Biochemist: The target is HisH, a subunit of imidazole glycerol phosphate synthase, from Elstera: MSDLIIVDYGAGNIASVKQAVWRAGWDADLSRGPEDLLTADRILLPGVGAAGTAMDRLRAGGYVEALNEAVRKGGTPMLCICVGMQLLAEELHEYGVHQGLGWVKGKVTRLEEKPGRRVPHMGWNKVHKPEGGAAPPPGILDRDTFYYFAHSYEMSGLDPSVLAGEADYDGPVPAAIRTETVFGTQFHPEKSQVEGEKLIANFMRWKV

The starting minibinder is: SKYDLKAIAEGMNRKELENMAVNTYIEAMKDDAGEGSYDEFGAIAKRWSTEDIRDFLLDNSEYFLAAYERLR

Folding the sequences together gives this model.
Amino acid sequence: MSDLIIVDYGAGNIASVKQAVWRAGWDADLSRGPEDLLTADRILLPGVGAAGTAMDRLRAGGYVEALNEAVRKGGTPMLCICVGMQLLAEELHEYGVHQGLGWVKGKVTRLEEKPGRRVPHMGWNKVHKPEGGAAPPPGILDRDTFYYFAHSYEMSGLDPSVLAGEADYDGPVPAAIRTETVFGTQFHPEKSQVEGEKLIANFMRWKV
Amino acid sequence: SKYDLKAIAEGMNRKELENMAVNTYIEAMKDDAGEGSYDEFGAIAKRWSTEDIRDFLLDNSEYFLAAYERLR
Repeated sequence: MSDLIIVDYGAGNIASVKQAVWRAGWDADLSRGPEDLLTADRILLPGVGAAGTAMDRLRAGGYVEALNEAVRKGGTPMLCICVGMQLLAEELHEYGVHQGLGWVKGKVTRLEEKPGRRVPHMGWNKVHKPEGGAAPPPGILDRDTFYYFAHSYEMSGLDPSVLAGEADYDGPVPAAIRTETVFGTQFHPEKSQVEGEKLIANFMRWKV
Repeated sequence: SKYDLKAIAEGMNRKELENMAVNTYIEAMKDDAGEGSYDEFGAIAKRWSTEDIRDFLLDNSEYFLAAYERLR
């Protein structure tokens, strides 16, 4: 029996994530279907690529209802990575407007490209806790920490009360969010070496 | 490392930089699904300045190194 269920909806970097969880000292299984979420101790929602496509796949797999039941109603702790965090928003603005999960006020919009500010934002960047934001789970972002980013879209219009981490990329970029039982990152802990492994381990120890 | 990545990137011509940017992207993203994403990224990198490509390589130095070693 695994410690963590990774949601396998056909849009994620599952192998890298599973390996990173293993290196952090924990075991993870891929979901075989939405019913696996209902008995999971903890959930990881990954994602890469277009958020609208990821959301369509999440719906088609029956995962929207299972996530609402396990996480929103049941309080199961969940870690969301990259596009997985973006799916929490109300609206996903990529080739039109798509509905997200709607758990977090805000929308997902493309990063603004300017001279010296490349899109996609790819590389290591420092994440700090913003003043007045949400506290990350214990042990996460106790100090400013570098993580690996790879994204062309960002969350915007967030309530400051859920913003748990921020990066400076020629202007502020939301890097992490925290709700009651959900922690999400725009960066990739599975590509962030030791600090990413520590983040995953602290998520696994998080007592909500 | 035995490589001076900054010197290597500074010594590459524009065509070499564009090719290395794509191969660095491949190293970073190879575990992620996404057919055609390498061609799409290549088109994006071709629009960057030469300095921006060098900065991209150095910002992703571990993947740049892996790509450089593979292509040697």

Structural biologist: Every structure and every effect on binding here is a computed estimate, presumably reasonable but never measured.

Biochemist: The first round mutates the binder with D55→E. What is your best estimate: does it strengthen, weaken or preserve binding?

Structural biologist: It preserves binding, by this estimate. D55, on helix 4, only grazes target R118, while the longer glutamate reaches it and forms a salt bridge. Binder N60 also settles against target M122. Neither brings a net gain, perhaps because binder D59 already pairs with that arginine. The starting design remains the baseline.

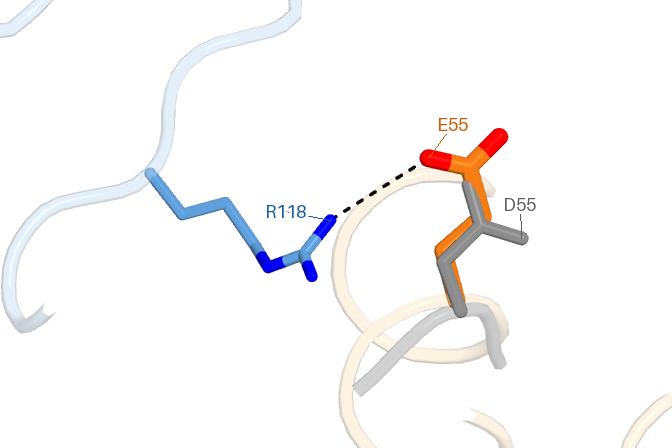
D55→E near target R118, with the old side chain in gray, the new one in orange and target residues in blue. Only one of the repeated predictions is pictured each time, with dashes for its possible hydrogen bonds; the text counts only contacts that most of the models share.

Biochemist: Give me a call on W48→Y: keep, cut or indifferent?

Structural biologist: Cut; predicted binding worsens. This loop tryptophan lies against target R118. Tyrosine does too, and adds a hydrogen bond to the backbone of target V119, while binder R47 gains a salt bridge with target E113. My inference is that the broad indole suits the arginine better, and the new polar contacts don't compensate.

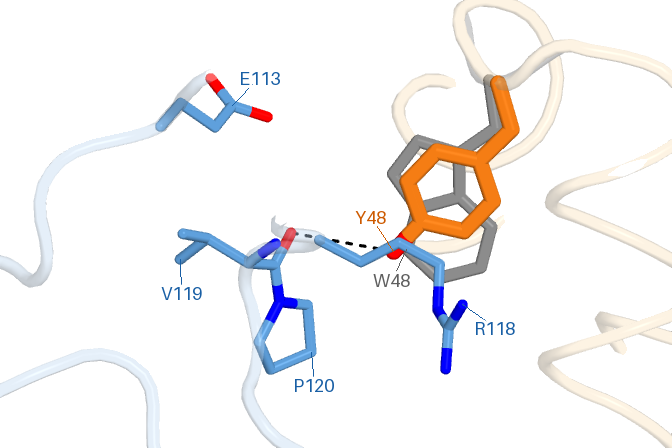
W48→Y with target E113, R118, V119 and P120.

Biochemist: Is D52→Y + E62→W harmful or helpful to the complex?

Structural biologist: Very harmful in the prediction, which no longer places the binder reliably. In the baseline, D52 on helix 4 rests against target R118, and E62 on helix 5 hydrogen bonds to target W124. Both acids become bulky aromatics, and I can't tell which change does the damage.

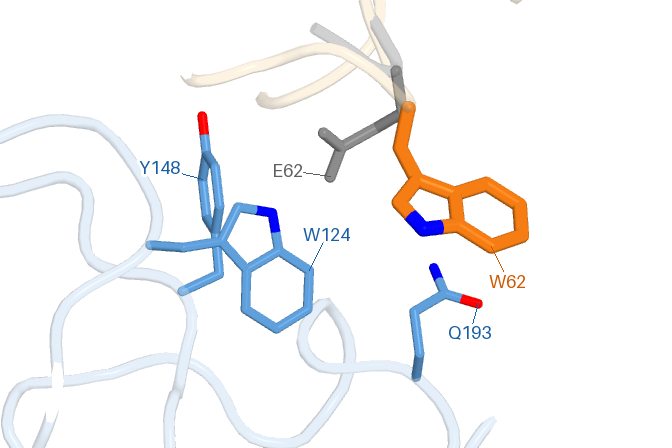
E62→W with target W124, Y148 and Q193.

Biochemist: Evaluate F41→L + D52→L: better binder, worse or equivalent?

Structural biologist: A worse binder, as modelled. The leucines retain the old partners, target P120 for position 41 on helix 3 and target R118 for position 52. Binder M29 picks up target A150, and binder R47 pairs with target E113 but nears the like-charged target R110. Losing either the ring against proline or the negative charge beside arginine could explain the drop.

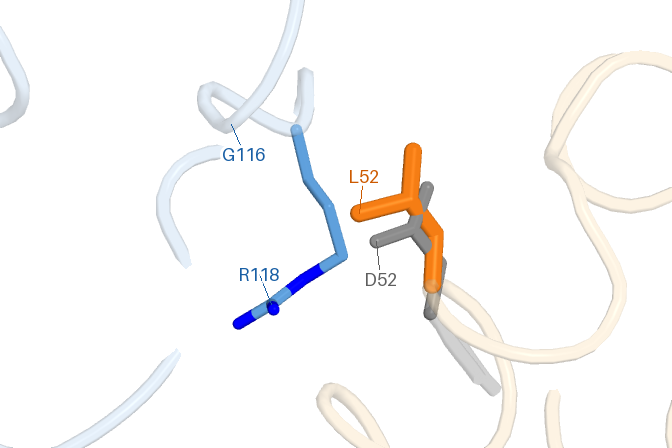
D52→L with target G116 and R118.

Biochemist: Relative to the baseline, is V22→R tighter or looser?

Structural biologist: Tighter, by prediction, so it becomes the baseline. Position 22 is on helix 2, and neither valine nor arginine keeps in contact with the target. The contacts don't explain the gain.

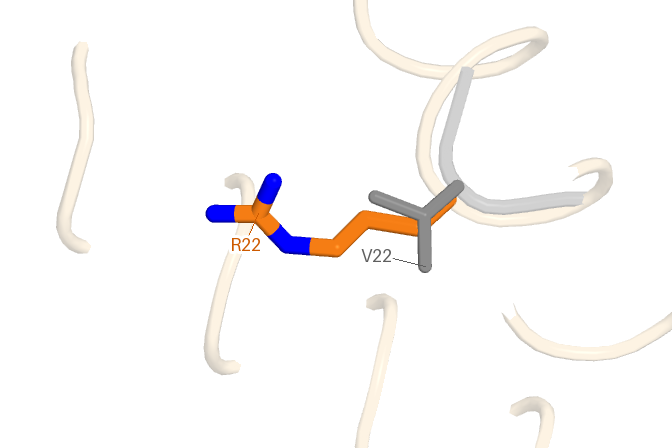
V22→R, with no target residue close enough to draw.

Biochemist: What would you estimate S37→D does to binding?

Structural biologist: It leaves predicted binding about the same. This helix 3 position makes no lasting contact as serine or as aspartate, so the added charge has no evident partner. S37 stays.

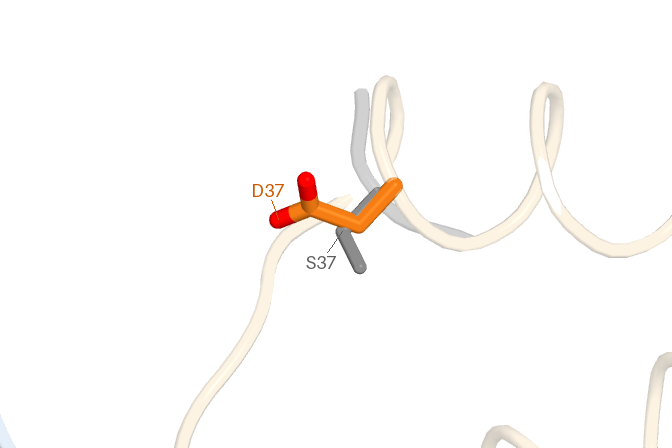
S37→D, with no target residue within drawing range.

Biochemist: Keep, cut or indifferent on A33→V?

Structural biologist: Keep; computed binding improves. The alanine, in the loop after helix 2, doesn't engage the target, whereas valine just brushes target V48. Nearby, binder D32 gains a hydrogen bond to target N13 and binder M29 meets target A150, though binder E62 loses its hydrogen bond to target Q193. The branched side chain may seat this end of the helix better. The baseline now carries R22 and V33.

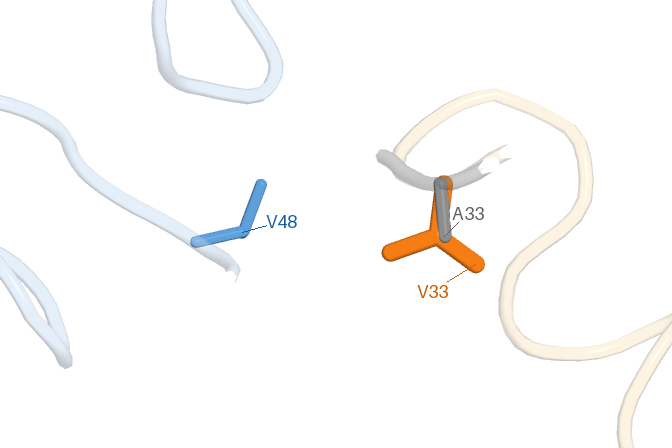
A33→V with target V48.

Biochemist: Does R22→V + D55→E help or harm?

Structural biologist: Neither; it is predicted to be roughly neutral. Position 22 stays clear of the target, and E55 again bridges to target R118. Since undoing the arginine costs nothing evident here, its earlier benefit may be fragile, or the glutamate may offset the loss. The baseline keeps R22 and D55.

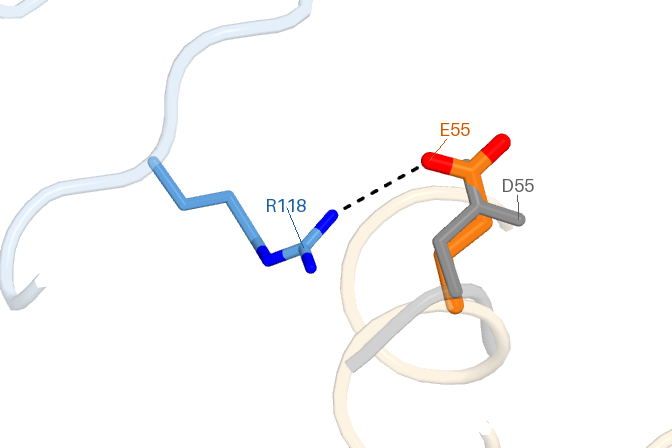
D55→E with target R118.

Biochemist: Is E40→Q + Y63→E better, worse or equivalent?

Structural biologist: Far worse, according to the model. Y63, on helix 5, lies against target Y148, which glutamate hardly reaches. On helix 3, E40 lightly touches target Y95, and glutamine lets go. Binder E62 regains its hydrogen bond to target Q193. I suspect the lost aromatic pairing, but the two mutations aren't separated, and neither is kept.

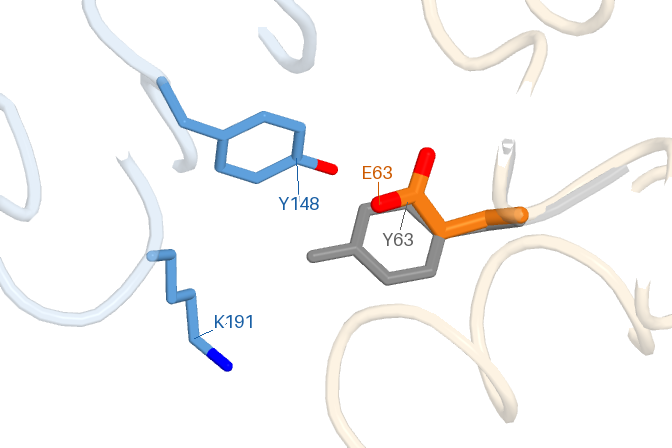
Y63→E with target Y148 and K191.

Biochemist: Tighter or looser with D32→K + Y63→K?

Structural biologist: Much looser, I expect, as no dependable bound arrangement emerges. D32, on helix 2, hydrogen bonds to target N13, nestles against it and target V48, and forms a salt bridge with target K191. Lysine would put positive charge beside that target lysine, while the other mutation removes the ring from target Y148. Either could be enough to reject this variant.

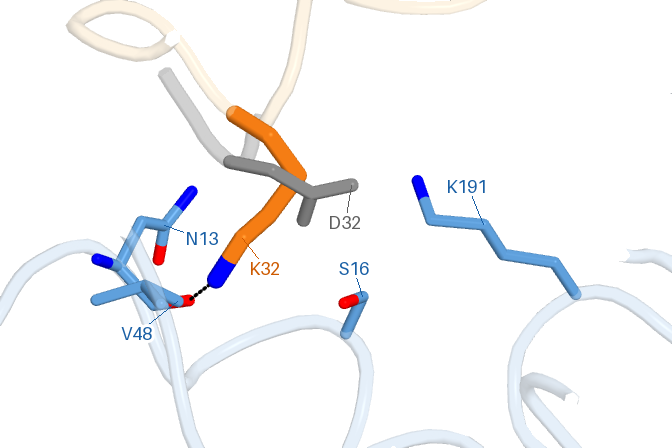
D32→K with target N13, S16, V48 and K191.

Biochemist: Does D55→E alone strengthen, weaken or preserve binding on the present baseline?

Structural biologist: It preserves it, by this estimate, and isn't adopted. A glancing contact with target R118 once more becomes a salt bridge. At an exposed site, the cost of shedding water and fixing a flexible side chain may cancel the attraction.

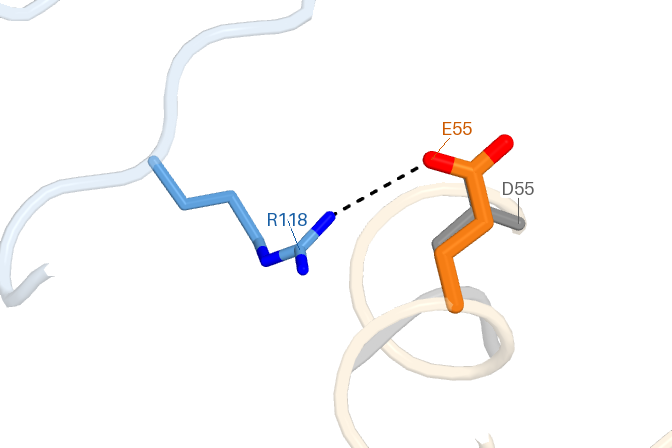
D55→E beside target R118.

Biochemist: Your call on A28→Y + W48→E?

Structural biologist: Cut; predicted binding falls sharply, and the binder's placement becomes uncertain. A28, on helix 2, hydrogen bonds through its backbone to target K191, and tyrosine may be too large for that close approach. Glutamate at 48 complements target R118 in charge but gives up the indole surface. The blame can't be divided.

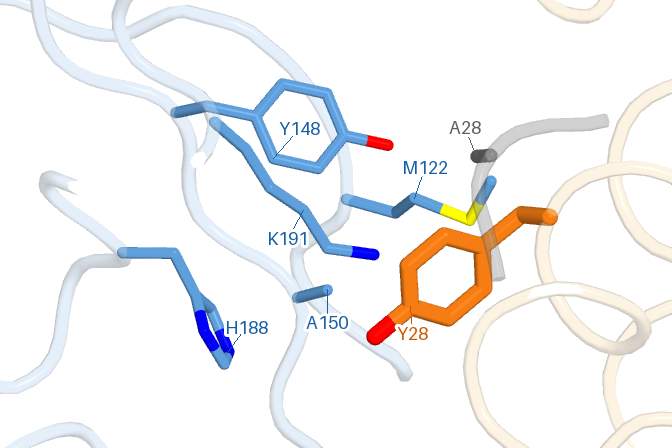
A28→Y with target M122, Y148, A150, H188 and K191.

Biochemist: Would Y25→H + Y63→K be helpful or harmful?

Structural biologist: Severely harmful, as computed, with no trustworthy docking. Y25 on helix 2 covers target M122, and Y63 covers target Y148. The smaller, more polar histidine and the charged lysine probably suit those surfaces poorly. Every variant lacking Y63 has fared badly, though always with a second mutation.

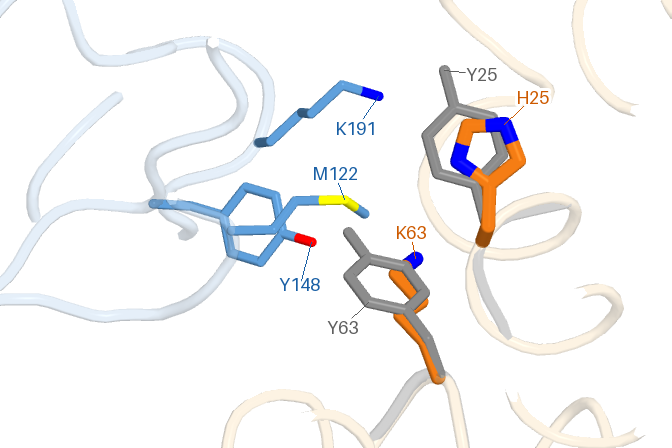
Y25→H + Y63→K laid onto the earlier design's pose, with target M122, Y148 and K191.

Biochemist: How do you evaluate F56→V?

Structural biologist: As a far worse binder, in the prediction. F56, on helix 4, spans target R118 and M122, but valine reaches only the arginine. Binder F41 now meets M122, binder E40 and R47 engage target Y95 and E113, and binder D32 loses its hydrogen bond to target N13. This single mutation suggests that a large ring is needed to fill the space, so F56 stays.

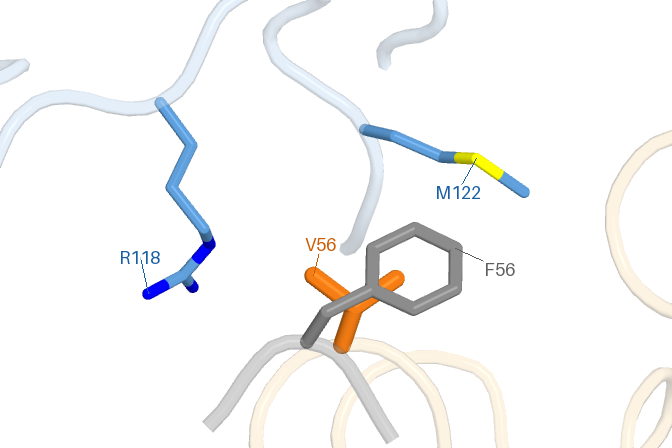
F56→V with target R118 and M122.

Biochemist: Is A28→S tighter or looser than the baseline?

Structural biologist: Much looser, as modelled, so alanine stays. The backbone hydrogen bond to target K191 survives and binder R47 pairs with target E113, but binder M29 slips off target A150. Those changes hardly explain so large a drop. Possibly the site tolerates neither a hydroxyl nor added bulk, which would also fit the tyrosine variant.

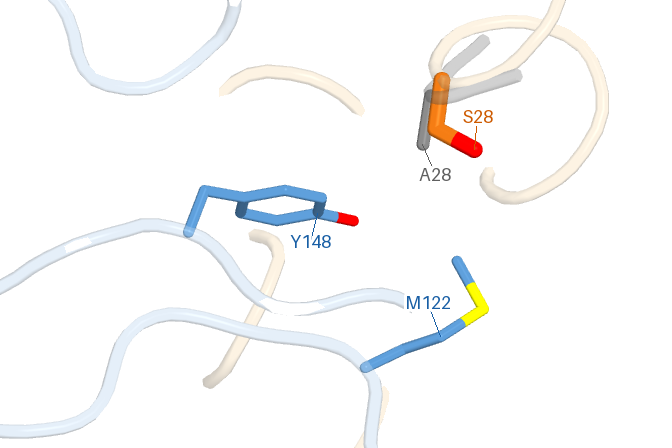
A28→S with target M122 and Y148.

Biochemist: What is your estimate for I44→S + T50→D?

Structural biologist: It strengthens binding, by this estimate, and both mutations are kept. I44, on helix 3, skims target V119 and P120, while serine skims target R110, E113 and V119. Position 50, on helix 4, has no settled contact before or after. Binder E40 gains a hydrogen bond to target Y95, binder D52 gains one to the backbone of target G116, and binder R47 bridges to target E113. A smaller residue at 44 may let these surfaces settle together, but neither mutation can take sole credit, and that bridge also appears in poorer variants.

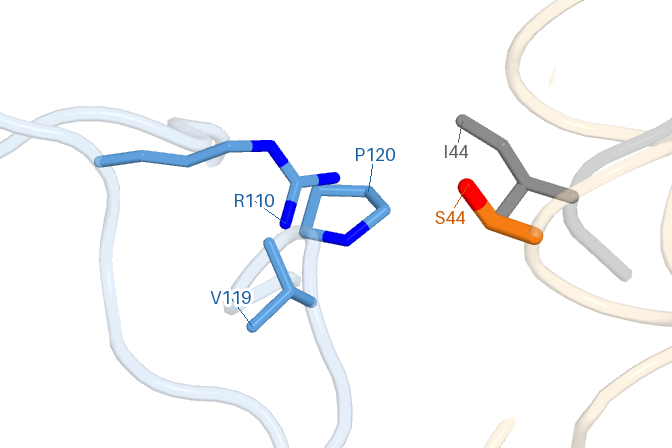
I44→S with target R110, V119 and P120.

Biochemist: Which design is best overall?

Structural biologist: The one carrying V22→R + A33→V + I44→S + T50→D. It is predicted to bind far better than the start, with a confidently modelled interface: SKYDLKAIAEGMNRKELENMARNTYIEAMKDDVGEGSYDEFGASAKRWSDEDIRDFLLDNSEYFLAAYERLR

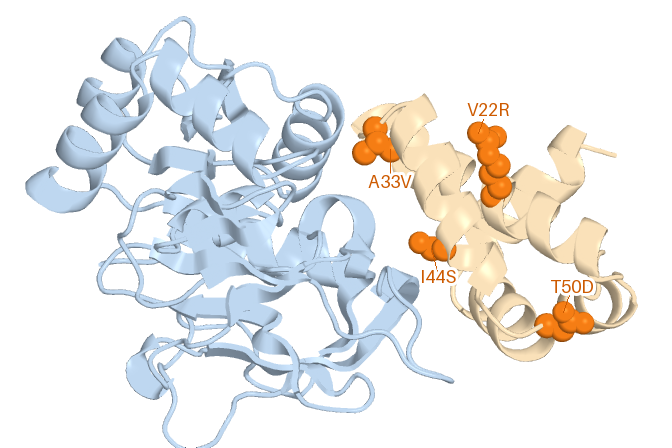
The whole final complex, with the target in pale blue, the binder in pale orange and side chains that differ from the start as orange spheres.

Biochemist: So what does this target want from a binder?

Structural biologist: The predictions favor large aromatic and nonpolar side chains over target R118, P120, M122 and Y148. Binder F56 spans R118 and M122, W48 lies along R118, F41 meets P120, Y25 and M29 cover M122, and Y63 pairs with Y148. Single mutations support F56 and W48, along with a small alanine at 28. The case for the others rests on paired mutations or contacts alone.

Polar groups complete the modelled interface. Binder D32 serves target N13 and K191, D52 and D59 flank target R118, and N60 hydrogen bonds to target Y148 and the M122 backbone. Binder E40 reaches target Y95, and R47 pairs with target E113.

The predicted gains come at the margins, such as valine at 33 and serine at 44 together with aspartate at 50. Avoid shrinking the aromatics or replacing them with charges, enlarging position 28 or making it polar, and probably removing the acids at 32 and 52. An extra salt bridge or hydrogen bond is not by itself a reason to expect tighter binding.